# Substitutions in a minibinder against a Ralstonia transmembrane protein

The target was a transmembrane protein from Ralstonia, possibly just one domain of it.

Target sequence: MNISKTTGKKSVFFAIAATLALMASQAKSQTITGVDLTGQNDTQGCVRFFVNGHHYDVSAGQSTKVLYVASGSTFMASVFPSSGVCGGTATRNVWYTTNSVTHQTWLIR

Starting 90-residue binder: YDREYRRYQRELRRFFRRYNGRGFRFREDDDGRITVTTTRQLMREVLQDLQQMLRRLRRQQNRGFRDQNTQRVIQRIRGLINLLRQGLQR

Predicted starting complex, target first:
């Protein structure tokens, strides 16, 4: 019946827990920047770009543009021997780390 | 093309307004760079809500395959989801 009897140790414990939760939430505020990435294939084979959880198959001499790519993140691409088909065994894998430039090109030669 | 992109931007801004009083900030420059500022807890909540939106869009696409505008919106929503995932990994 009397709420004050239950507010002893438990009330202090709830207040401390609530304060810690609020402080933890505020301490983890962060800023994320998204940029435009153009994957350009300057090889004689097909290139498969793995960006933003998807893949983009780009024929020799062509390019693709991917929006909202995180800056400061590293992505992979696979180079294939055939010009129009990204199939079979990749001849090599290459990596690119994005920066804060709004429109940037990942050129693969 | 431009009309579809502007409609997408309006809908996205309207979607994000539900979080404004909670410390979520979304900005997009005229140049196309976006900036998201938020706490990790709210970022997880926004991520879940975007995933639900993506599921609804994919169901609409399955019934109307010819809508290229819906596919472009889906690709942008996927990009936002992946951007937030990368932020949560930091």
């Amino acid at each position: 019946m009397n709420i004050s009897k239950t507010t002893g140790k438990k009330s202090v414990f709830f207040a401390i827990a609530a304060t810690l939760a609020l402080m933890a939430s505020q301490a983890k505020s962060q800023t994320i920047t998204g940029v435009d990435l153009t994957g350009q294939n300057d090889t004689q084979g097909c290139v498969r770009f793995f960006v933003n959880g998807h893949h983009y198959d780009v024929s020799a001499g062509q390019s693709t543009k991917v929006l909202y790519v995180a800056s400061g993140s590293t992505f992979m691409a696979s180079v294939f021997p055939s010009s129009g088909v990204c199939g079979g065994t990749a001849t090599r894998n290459v990596w690119y780390t994005t920066n804060s430039v709004t429109h940037q090109t990942w050129l693969i030669r | 093309y431009d009309r579809e992109y502007r409609r997408y931007q309006r809908e996205l801004r309207r979607f994000f307004r539900r979080y404004n009083g909670r410390g979520f900030r979304f900005r997009e420059d005229d140049d196309g760079r976006i900036t998201v500022t938020t706490t990790r807890q709210l970022m997880r909540e926004v991520l879940q809500d975007l995933q639900q939106m993506l599921r609804r869009l994919r169901r609409q696409q399955n019934r109307g395959f010819r809508d290229q505008n819906t596919q472009r919106v889906i690709q942008r929503i996927r990009g936002l989801i992946n951007l937030l995932r990368q932020g949560l990994q930091r």

The site centred on the target's strand from Gln30 to Asp36, together with its Leu67 to Ser71 loop and the region around Thr102. The binder's second strand paired with that target strand, while its third helix lay against Tyr68 and Ala70 of the target.

All structures and binding outcomes here came from computation, and none was measured. Each variant was built on the working design, the best so far, and its substitutions were carried forward only if it ranked higher.

## The paired strand and the helix beside it

What I34L did, basically, was reduce predicted binding. Binder Ile34 had packed against target Gly34 and Tyr68. Leucine kept the backbone hydrogen bond to Gly34 but lost the packing there, and new contacts from binder Glu28 to Tyr68 did not compensate. A side chain branched at its beta carbon probably suited this strand position better.

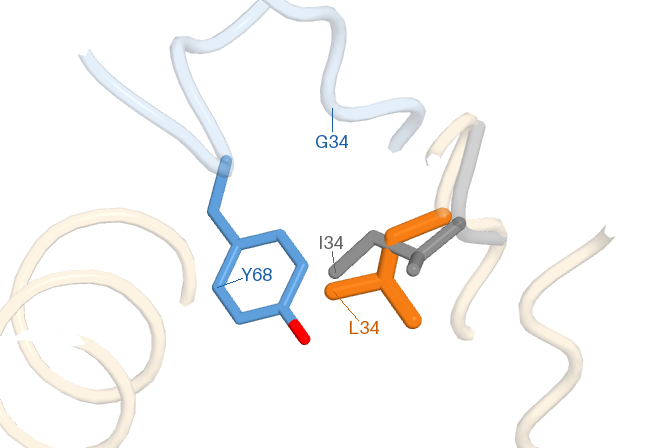
I34L beside target Gly34 and Tyr68, with the old binder laid onto the new pose, the old side chain gray, the new one orange and target residues blue. Throughout, dashed lines are the polar contacts of just the one model drawn; the text goes by what most predictions agree on, which may be fewer bonds.

The computed guess was that R76M weakened binding. Arg76, on the binder's third helix, had rested against target Tyr68, and methionine touched both Tyr68 and Leu67. The wider contact did not explain the loss, though arginine's positive charge may have suited the aromatic ring.

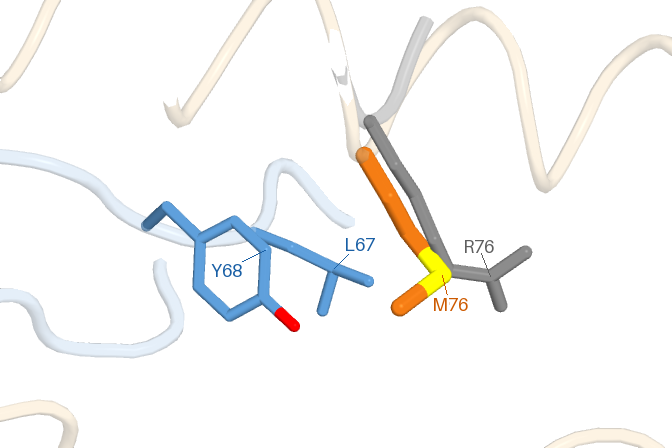
R76M with target Leu67 and Tyr68.

The R78N variant was about level with the working design in predicted binding. Neither side chain at this helix position held a steady contact with the target, and a new hydrogen bond from binder Asp31 to target Thr102 made no evident difference.

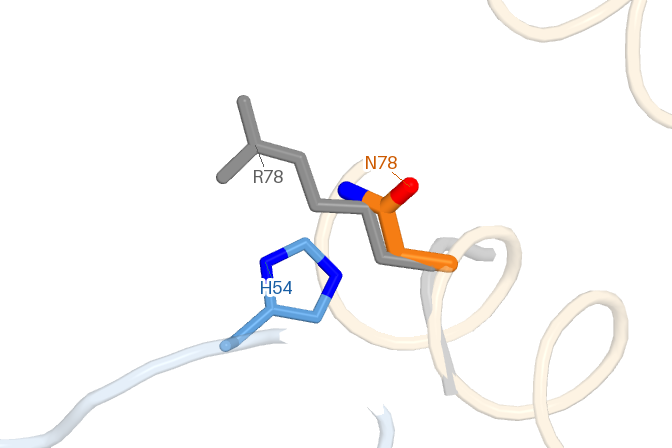
R78N with target His54.

R33Q+R78A+L83V+L88I yielded a binder modelled as roughly equivalent to the working design. Binder Gln33 preserved arginine's contacts with target Thr33, Ser100 and Thr102 and added a hydrogen bond to the Gly34 backbone. Binder Val83 extended leucine's contacts to target Tyr68 and Val69, while positions 78 and 88 stayed off the target. However, the pose shifted and binder Asp31 lost target Thr102 and His103, so gains and losses may have cancelled.

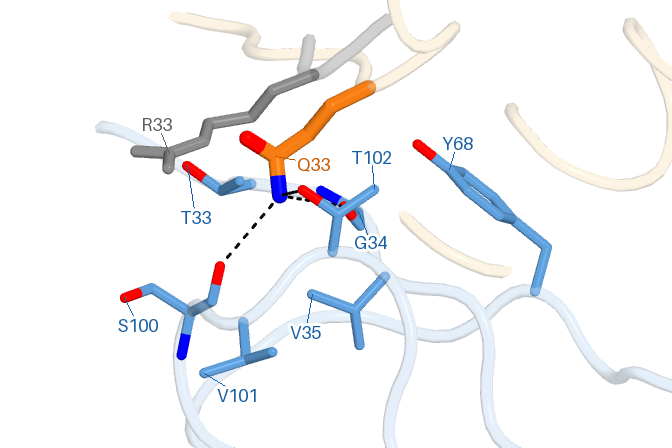
R33Q near target Thr33, Gly34, Ser100 and Thr102, with the old binder laid onto the new pose.

Benchmarked against the working design, I34L+V36S ranked far lower for predicted binding, and no reliable pose emerged. Binder residues 34 and 36 had made backbone hydrogen bonds to target Gly34 and Ile32. Leucine alone had already been unfavorable, and serine, a weaker strand former than valine, may have further loosened the pairing.

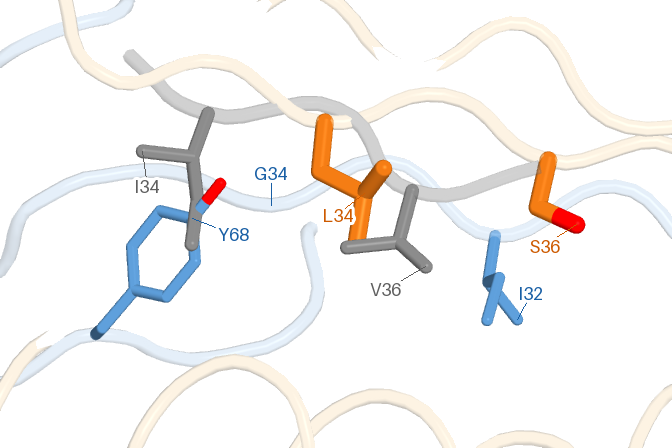
I34L+V36S with target Ile32, Gly34 and Tyr68.

What R33D+R76Y did to predicted binding was weaken it sharply, leaving the binder's placement uncertain. Binder Arg33 had reached across target Thr33 and Thr102 to the Ser100 backbone, a span that short, negative aspartate could hardly cover. Tyrosine also displaced the arginine beside target Tyr68, so either substitution could have contributed.

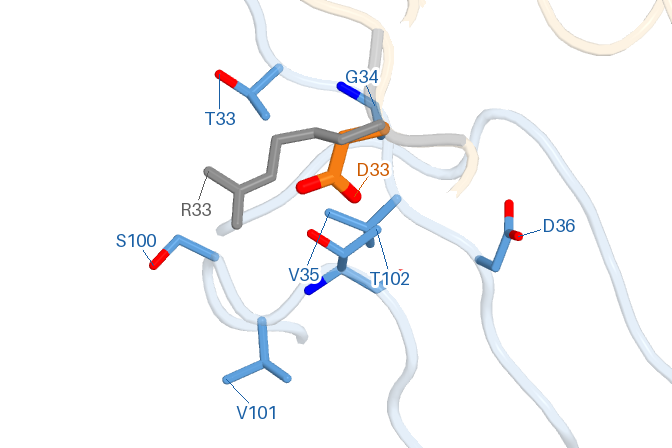
R33D near target Thr33, Ser100 and Thr102, with the variant laid onto the earlier design's pose.

R33D+T35M, in essence, cut predicted binding severely, again without a dependable pose. Binder Thr35 had only grazed target Thr31, Ile32 and Thr33, but methionine removed a beta-branched residue from the middle of the strand. The recurrence of Asp33 cast suspicion on it, although it was never tried alone.

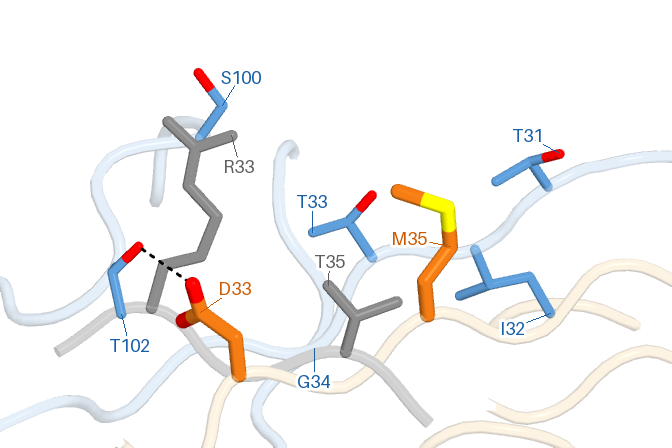
R33D+T35M near target Thr31, Ile32, Thr33 and Thr102.

The forecast for R33E+I34V+V36A+T37K was much weaker binding, with no trustworthy pose. These substitutions rewrote most of the binder's pairing strand, putting an acid at 33, shrinking residues 34 and 36, and removing the threonine that had hydrogen-bonded to target Thr31. Their effects could not be separated.

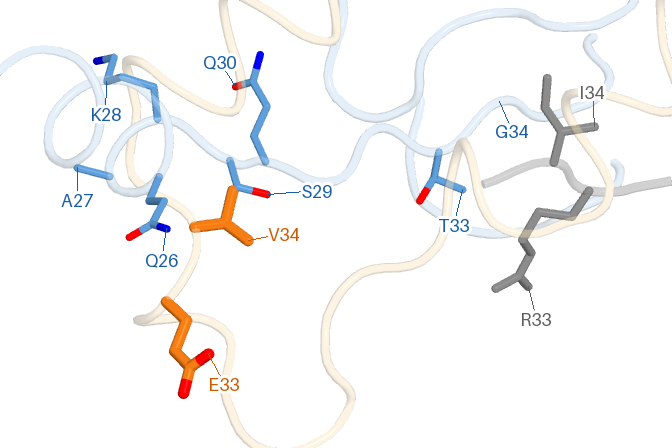
R33E+I34V with target Gln26 to Gln30, Thr33 and Gly34, the variant laid onto the earlier design's pose.

The R33M+L80I variant was a stronger predicted binder and became the working design. Binder Met33 kept the packing on target Thr33 and Thr102 while giving up arginine's hydrogen bonds to Ser100 and Thr102, which were evidently dispensable here. Binder Ile80 met target Tyr68 as leucine had. A flexible, nonpolar chain may have suited the threonine methyl groups, but neither substitution was isolated.

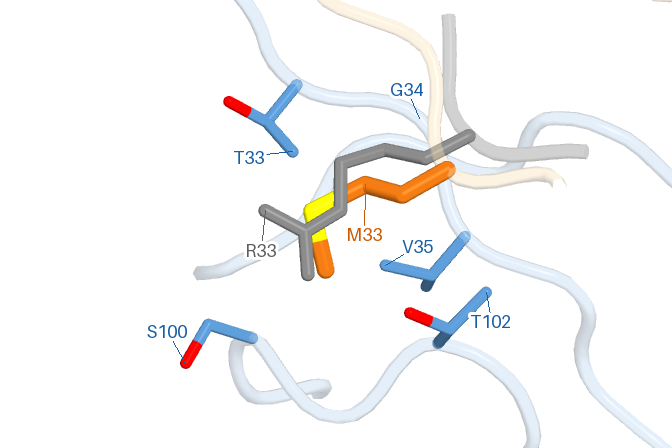
R33M near target Thr33, Val35, Ser100 and Thr102.

## The helix face and the turn before the strand

N82G, applied to this binder, gave tighter modelled binding and was carried forward. Binder Asn82 had pressed against target Asn52, whereas glycine only brushed Asn52 and His54. Binder Gln86 also lost a hydrogen bond to Asn52. Glycine usually destabilizes helices, so the gain perhaps came from relieving crowding or an awkward polar contact.

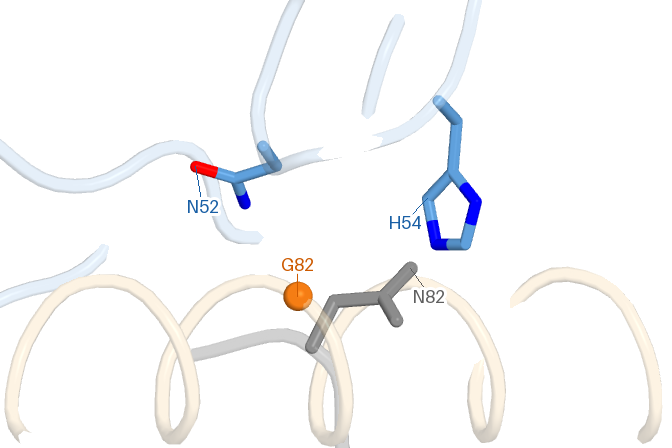
N82G with target Asn52 and His54.

Against the working design, Y8F+D31F+R78H+G79V ranked much lower for predicted binding. Binder Phe31 lost aspartate's hold on target Thr102 and His103, and Phe8 and His78 made no steady contact. Binder Val79 now packed on target Tyr68, while binder Arg76 and Ile80 came away from it. The added bulk at 79 may have pushed those neighbours off the ring.

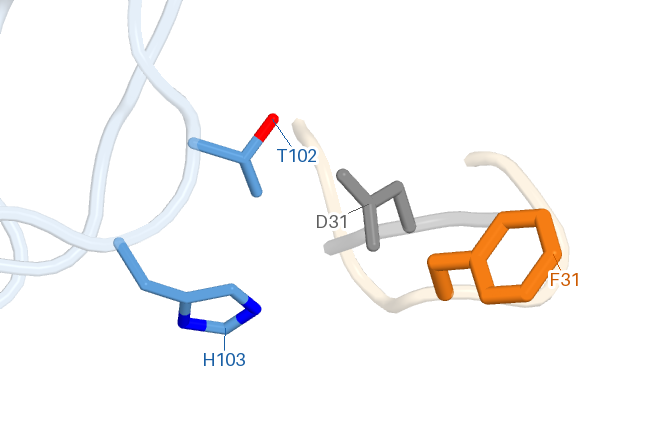
D31F with target Thr102 and His103.

The predicted effect of D31P+V36I+Q86H+G87Y was to strengthen binding, and this variant became the working design. Binder Tyr87 replaced glycine's backbone bond to target Gln30 with packing on Ile32 and Ala70, and binder Ile36 also packed on target Ile32. Binder His86 left target Asn52, stayed against Ala70 and Phe75, and hydrogen-bonded to Ser73.

In the turn, binder Pro31 gave up target Thr102 but kept the backbone bond to His103. Binder Gly32 paired with target Asp36, though binder Arg90 lost its hydrogen bonds to target Ser71 and Ser73. Better nonpolar burial and longer strand pairing plausibly explained the joint gain.

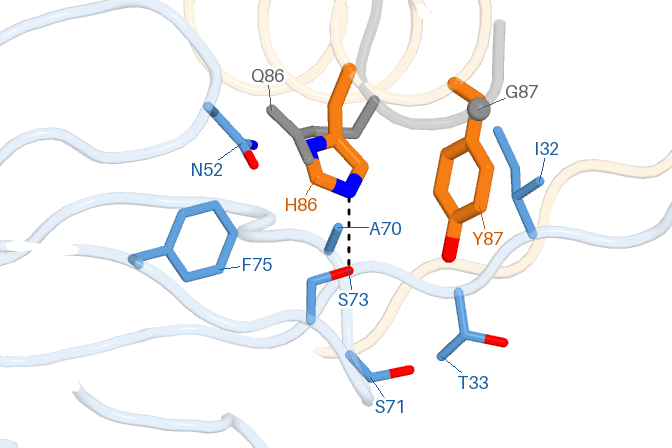
Q86H+G87Y near target Ile32, Ala70, Ser73 and Phe75.

What P31R+M33W+I34E+M43G did was lower predicted binding drastically, and the pose could not be settled. Binder residue 34 brought a charge to the spot between target Gly34 and Tyr68, and residue 33 a bulky ring to Val35 and Thr102. The binder also lost its turn proline and the methionine that had touched target Gln30. Any of these could have mattered.

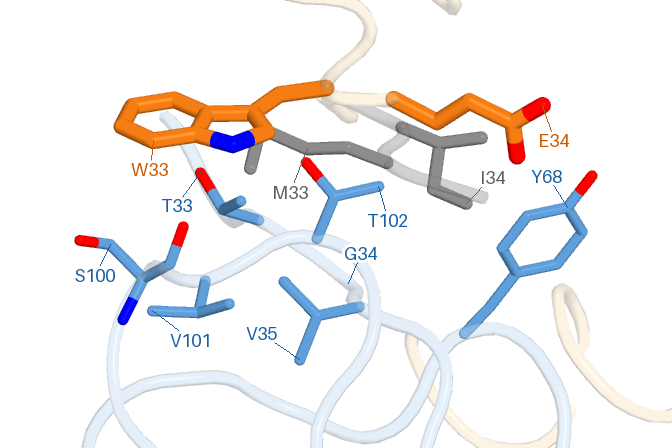
M33W+I34E near target Gly34, Val35, Tyr68 and Thr102, with the variant laid onto the earlier design's pose.

## Around target Tyr68 and along the strand

The modelling suggested that Q75E+R76E weakened binding. Binder residue 75 only skimmed target Leu67 either way, and Glu76 retained arginine's packing on Leu67 and Tyr68 and a hydrogen bond to Tyr68. However, binder Tyr8 and Glu28 lost their contacts with that tyrosine. Added negative charge near Glu28 may have disturbed the cluster.

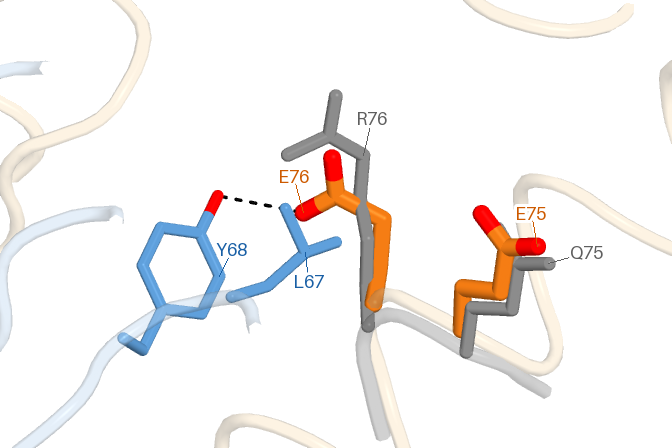
Q75E+R76E with target Leu67 and Tyr68.

The P31D+I36V variant, which restored two starting residues, was a weaker predicted binder than the working design. Binder Asp31 added hydrogen bonds to target Thr102 and His103, and Val36 still packed on target Ile32. Yet the pairing of binder Gly32 with target Asp36 disappeared, as did the contacts of binder Tyr8 and Met43. Proline may have shaped the turn for pairing, although isoleucine's share remained unknown.

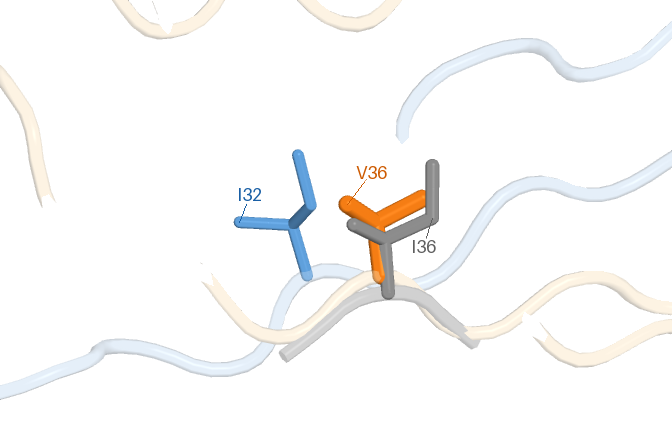
I36V with target Ile32.

T38A yielded a binder with much the same computed affinity as the working design. Binder residue 38 bonded to target Gln30 through its backbone, which alanine did equally well. Added packing by binder Thr35 and Met43 on the target strand brought no clear benefit.

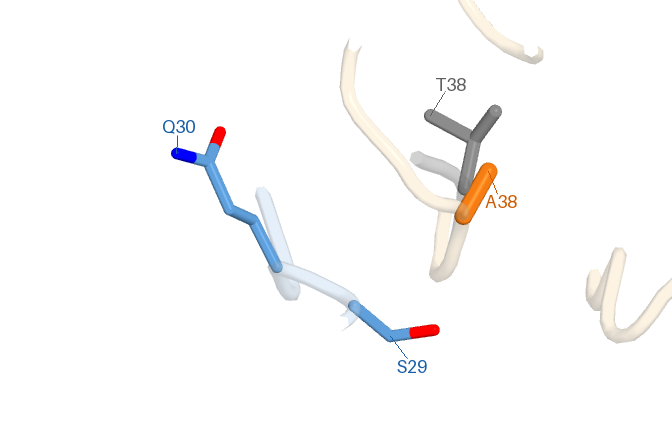
T38A with target Ser29 and Gln30.

Set beside the working design, I80F+L83W ranked about equally for predicted binding. Binder Phe80 stayed on target Tyr68 and added a backbone bond to Leu67, while Trp83 traded target Ala70 for Tyr68 and Val69. Binder Tyr1 gained target Asp36 and Lys65, but binder Tyr8 and Glu28 lost Tyr68. The larger rings seemed to rearrange the interface without improving it.

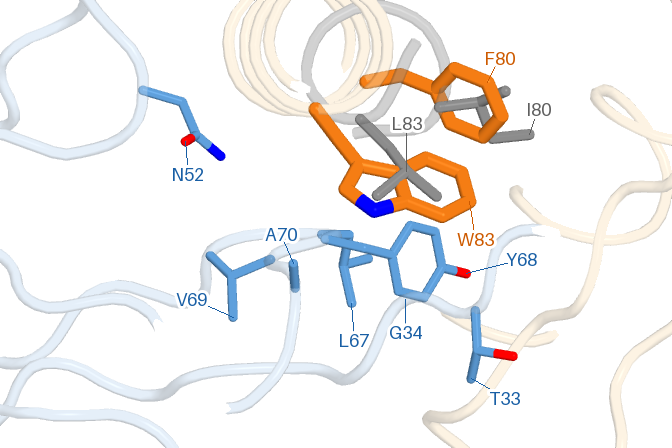
I80F+L83W near target Gly34, Leu67, Tyr68, Val69 and Ala70.

What I34V did to predicted binding was leave it essentially as it was. Binder Val34 kept the backbone bond to target Gly34 and the packing on both Gly34 and Tyr68. Given leucine's earlier result, beta branching appeared to matter more here than size.

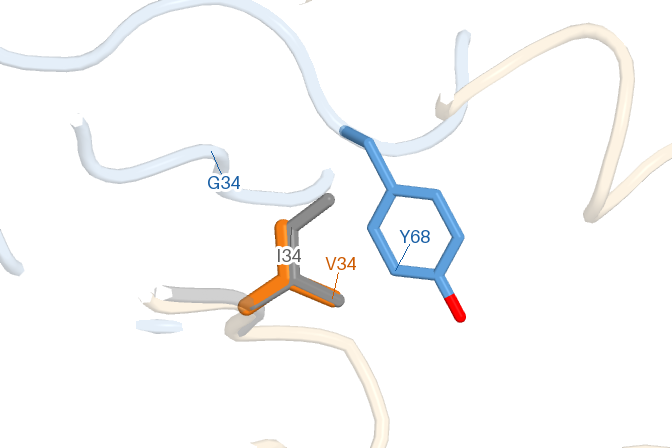
I34V with target Gly34 and Tyr68.

R76E, on its own, reduced predicted binding. Binder Glu76 still lay against target Leu67 and Tyr68 but lacked arginine's hydrogen bond to the tyrosine, and binder Tyr8 and Glu28 again lost that residue. With methionine also unfavorable, the inference was that this position benefited from arginine's charged head as well as its length.

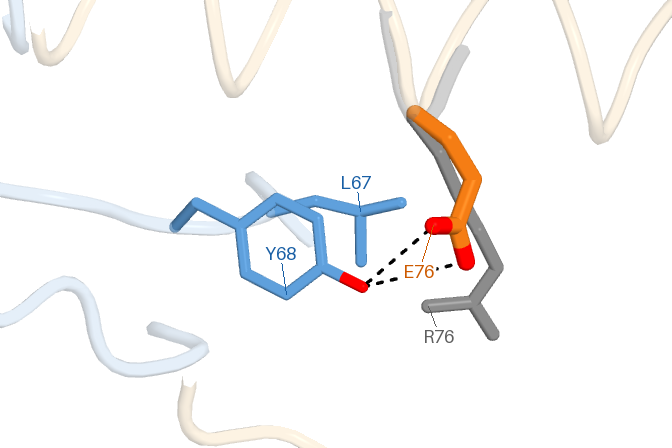
R76E with target Leu67 and Tyr68.

## The interface as a whole

The best design combined D31P+R33M+V36I+L80I+N82G+Q86H+G87Y. It ranked far above the start for predicted binding, and its interface was modelled with confidence.

Final sequence: YDREYRRYQRELRRFFRRYNGRGFRFREDDPGMITITTTRQLMREVLQDLQQMLRRLRRQQNRGFRDQNTQRVIQRIRGIIGLLRHYLQR

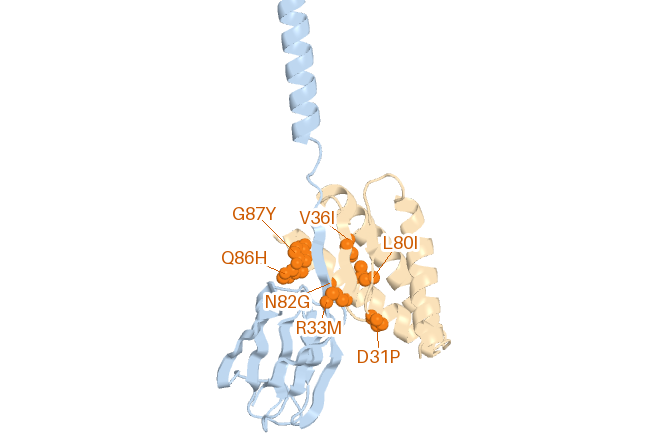
The whole final complex, with the target pale blue, the binder pale orange and side chains that differ from the start as orange spheres.

The predictions favored a binder strand, spanning residues 32 to 38, paired backbone to backbone with target Gln30 through Asp36. They preferred isoleucine or valine at binder position 34 and, within combinations, proline at 31, methionine at 33 and isoleucine at 36. Threonine's side chain at 38 was dispensable.

On the binder's helix, they favored arginine at 76 and nonpolar side chains at 80 and 83, covering target Tyr68 and the patch around Ile32. Glycine was preferred to asparagine at 82, and His86 and Tyr87 belonged to a favorable set that covered target Ala70. Larger aromatics at 80 and 83 offered no net gain.

The predictions argued against leucine at binder position 34 and methionine or glutamate at 76. Acids at 33, serine or alanine at 36, and valine at 79 also looked risky, though these appeared only alongside other substitutions.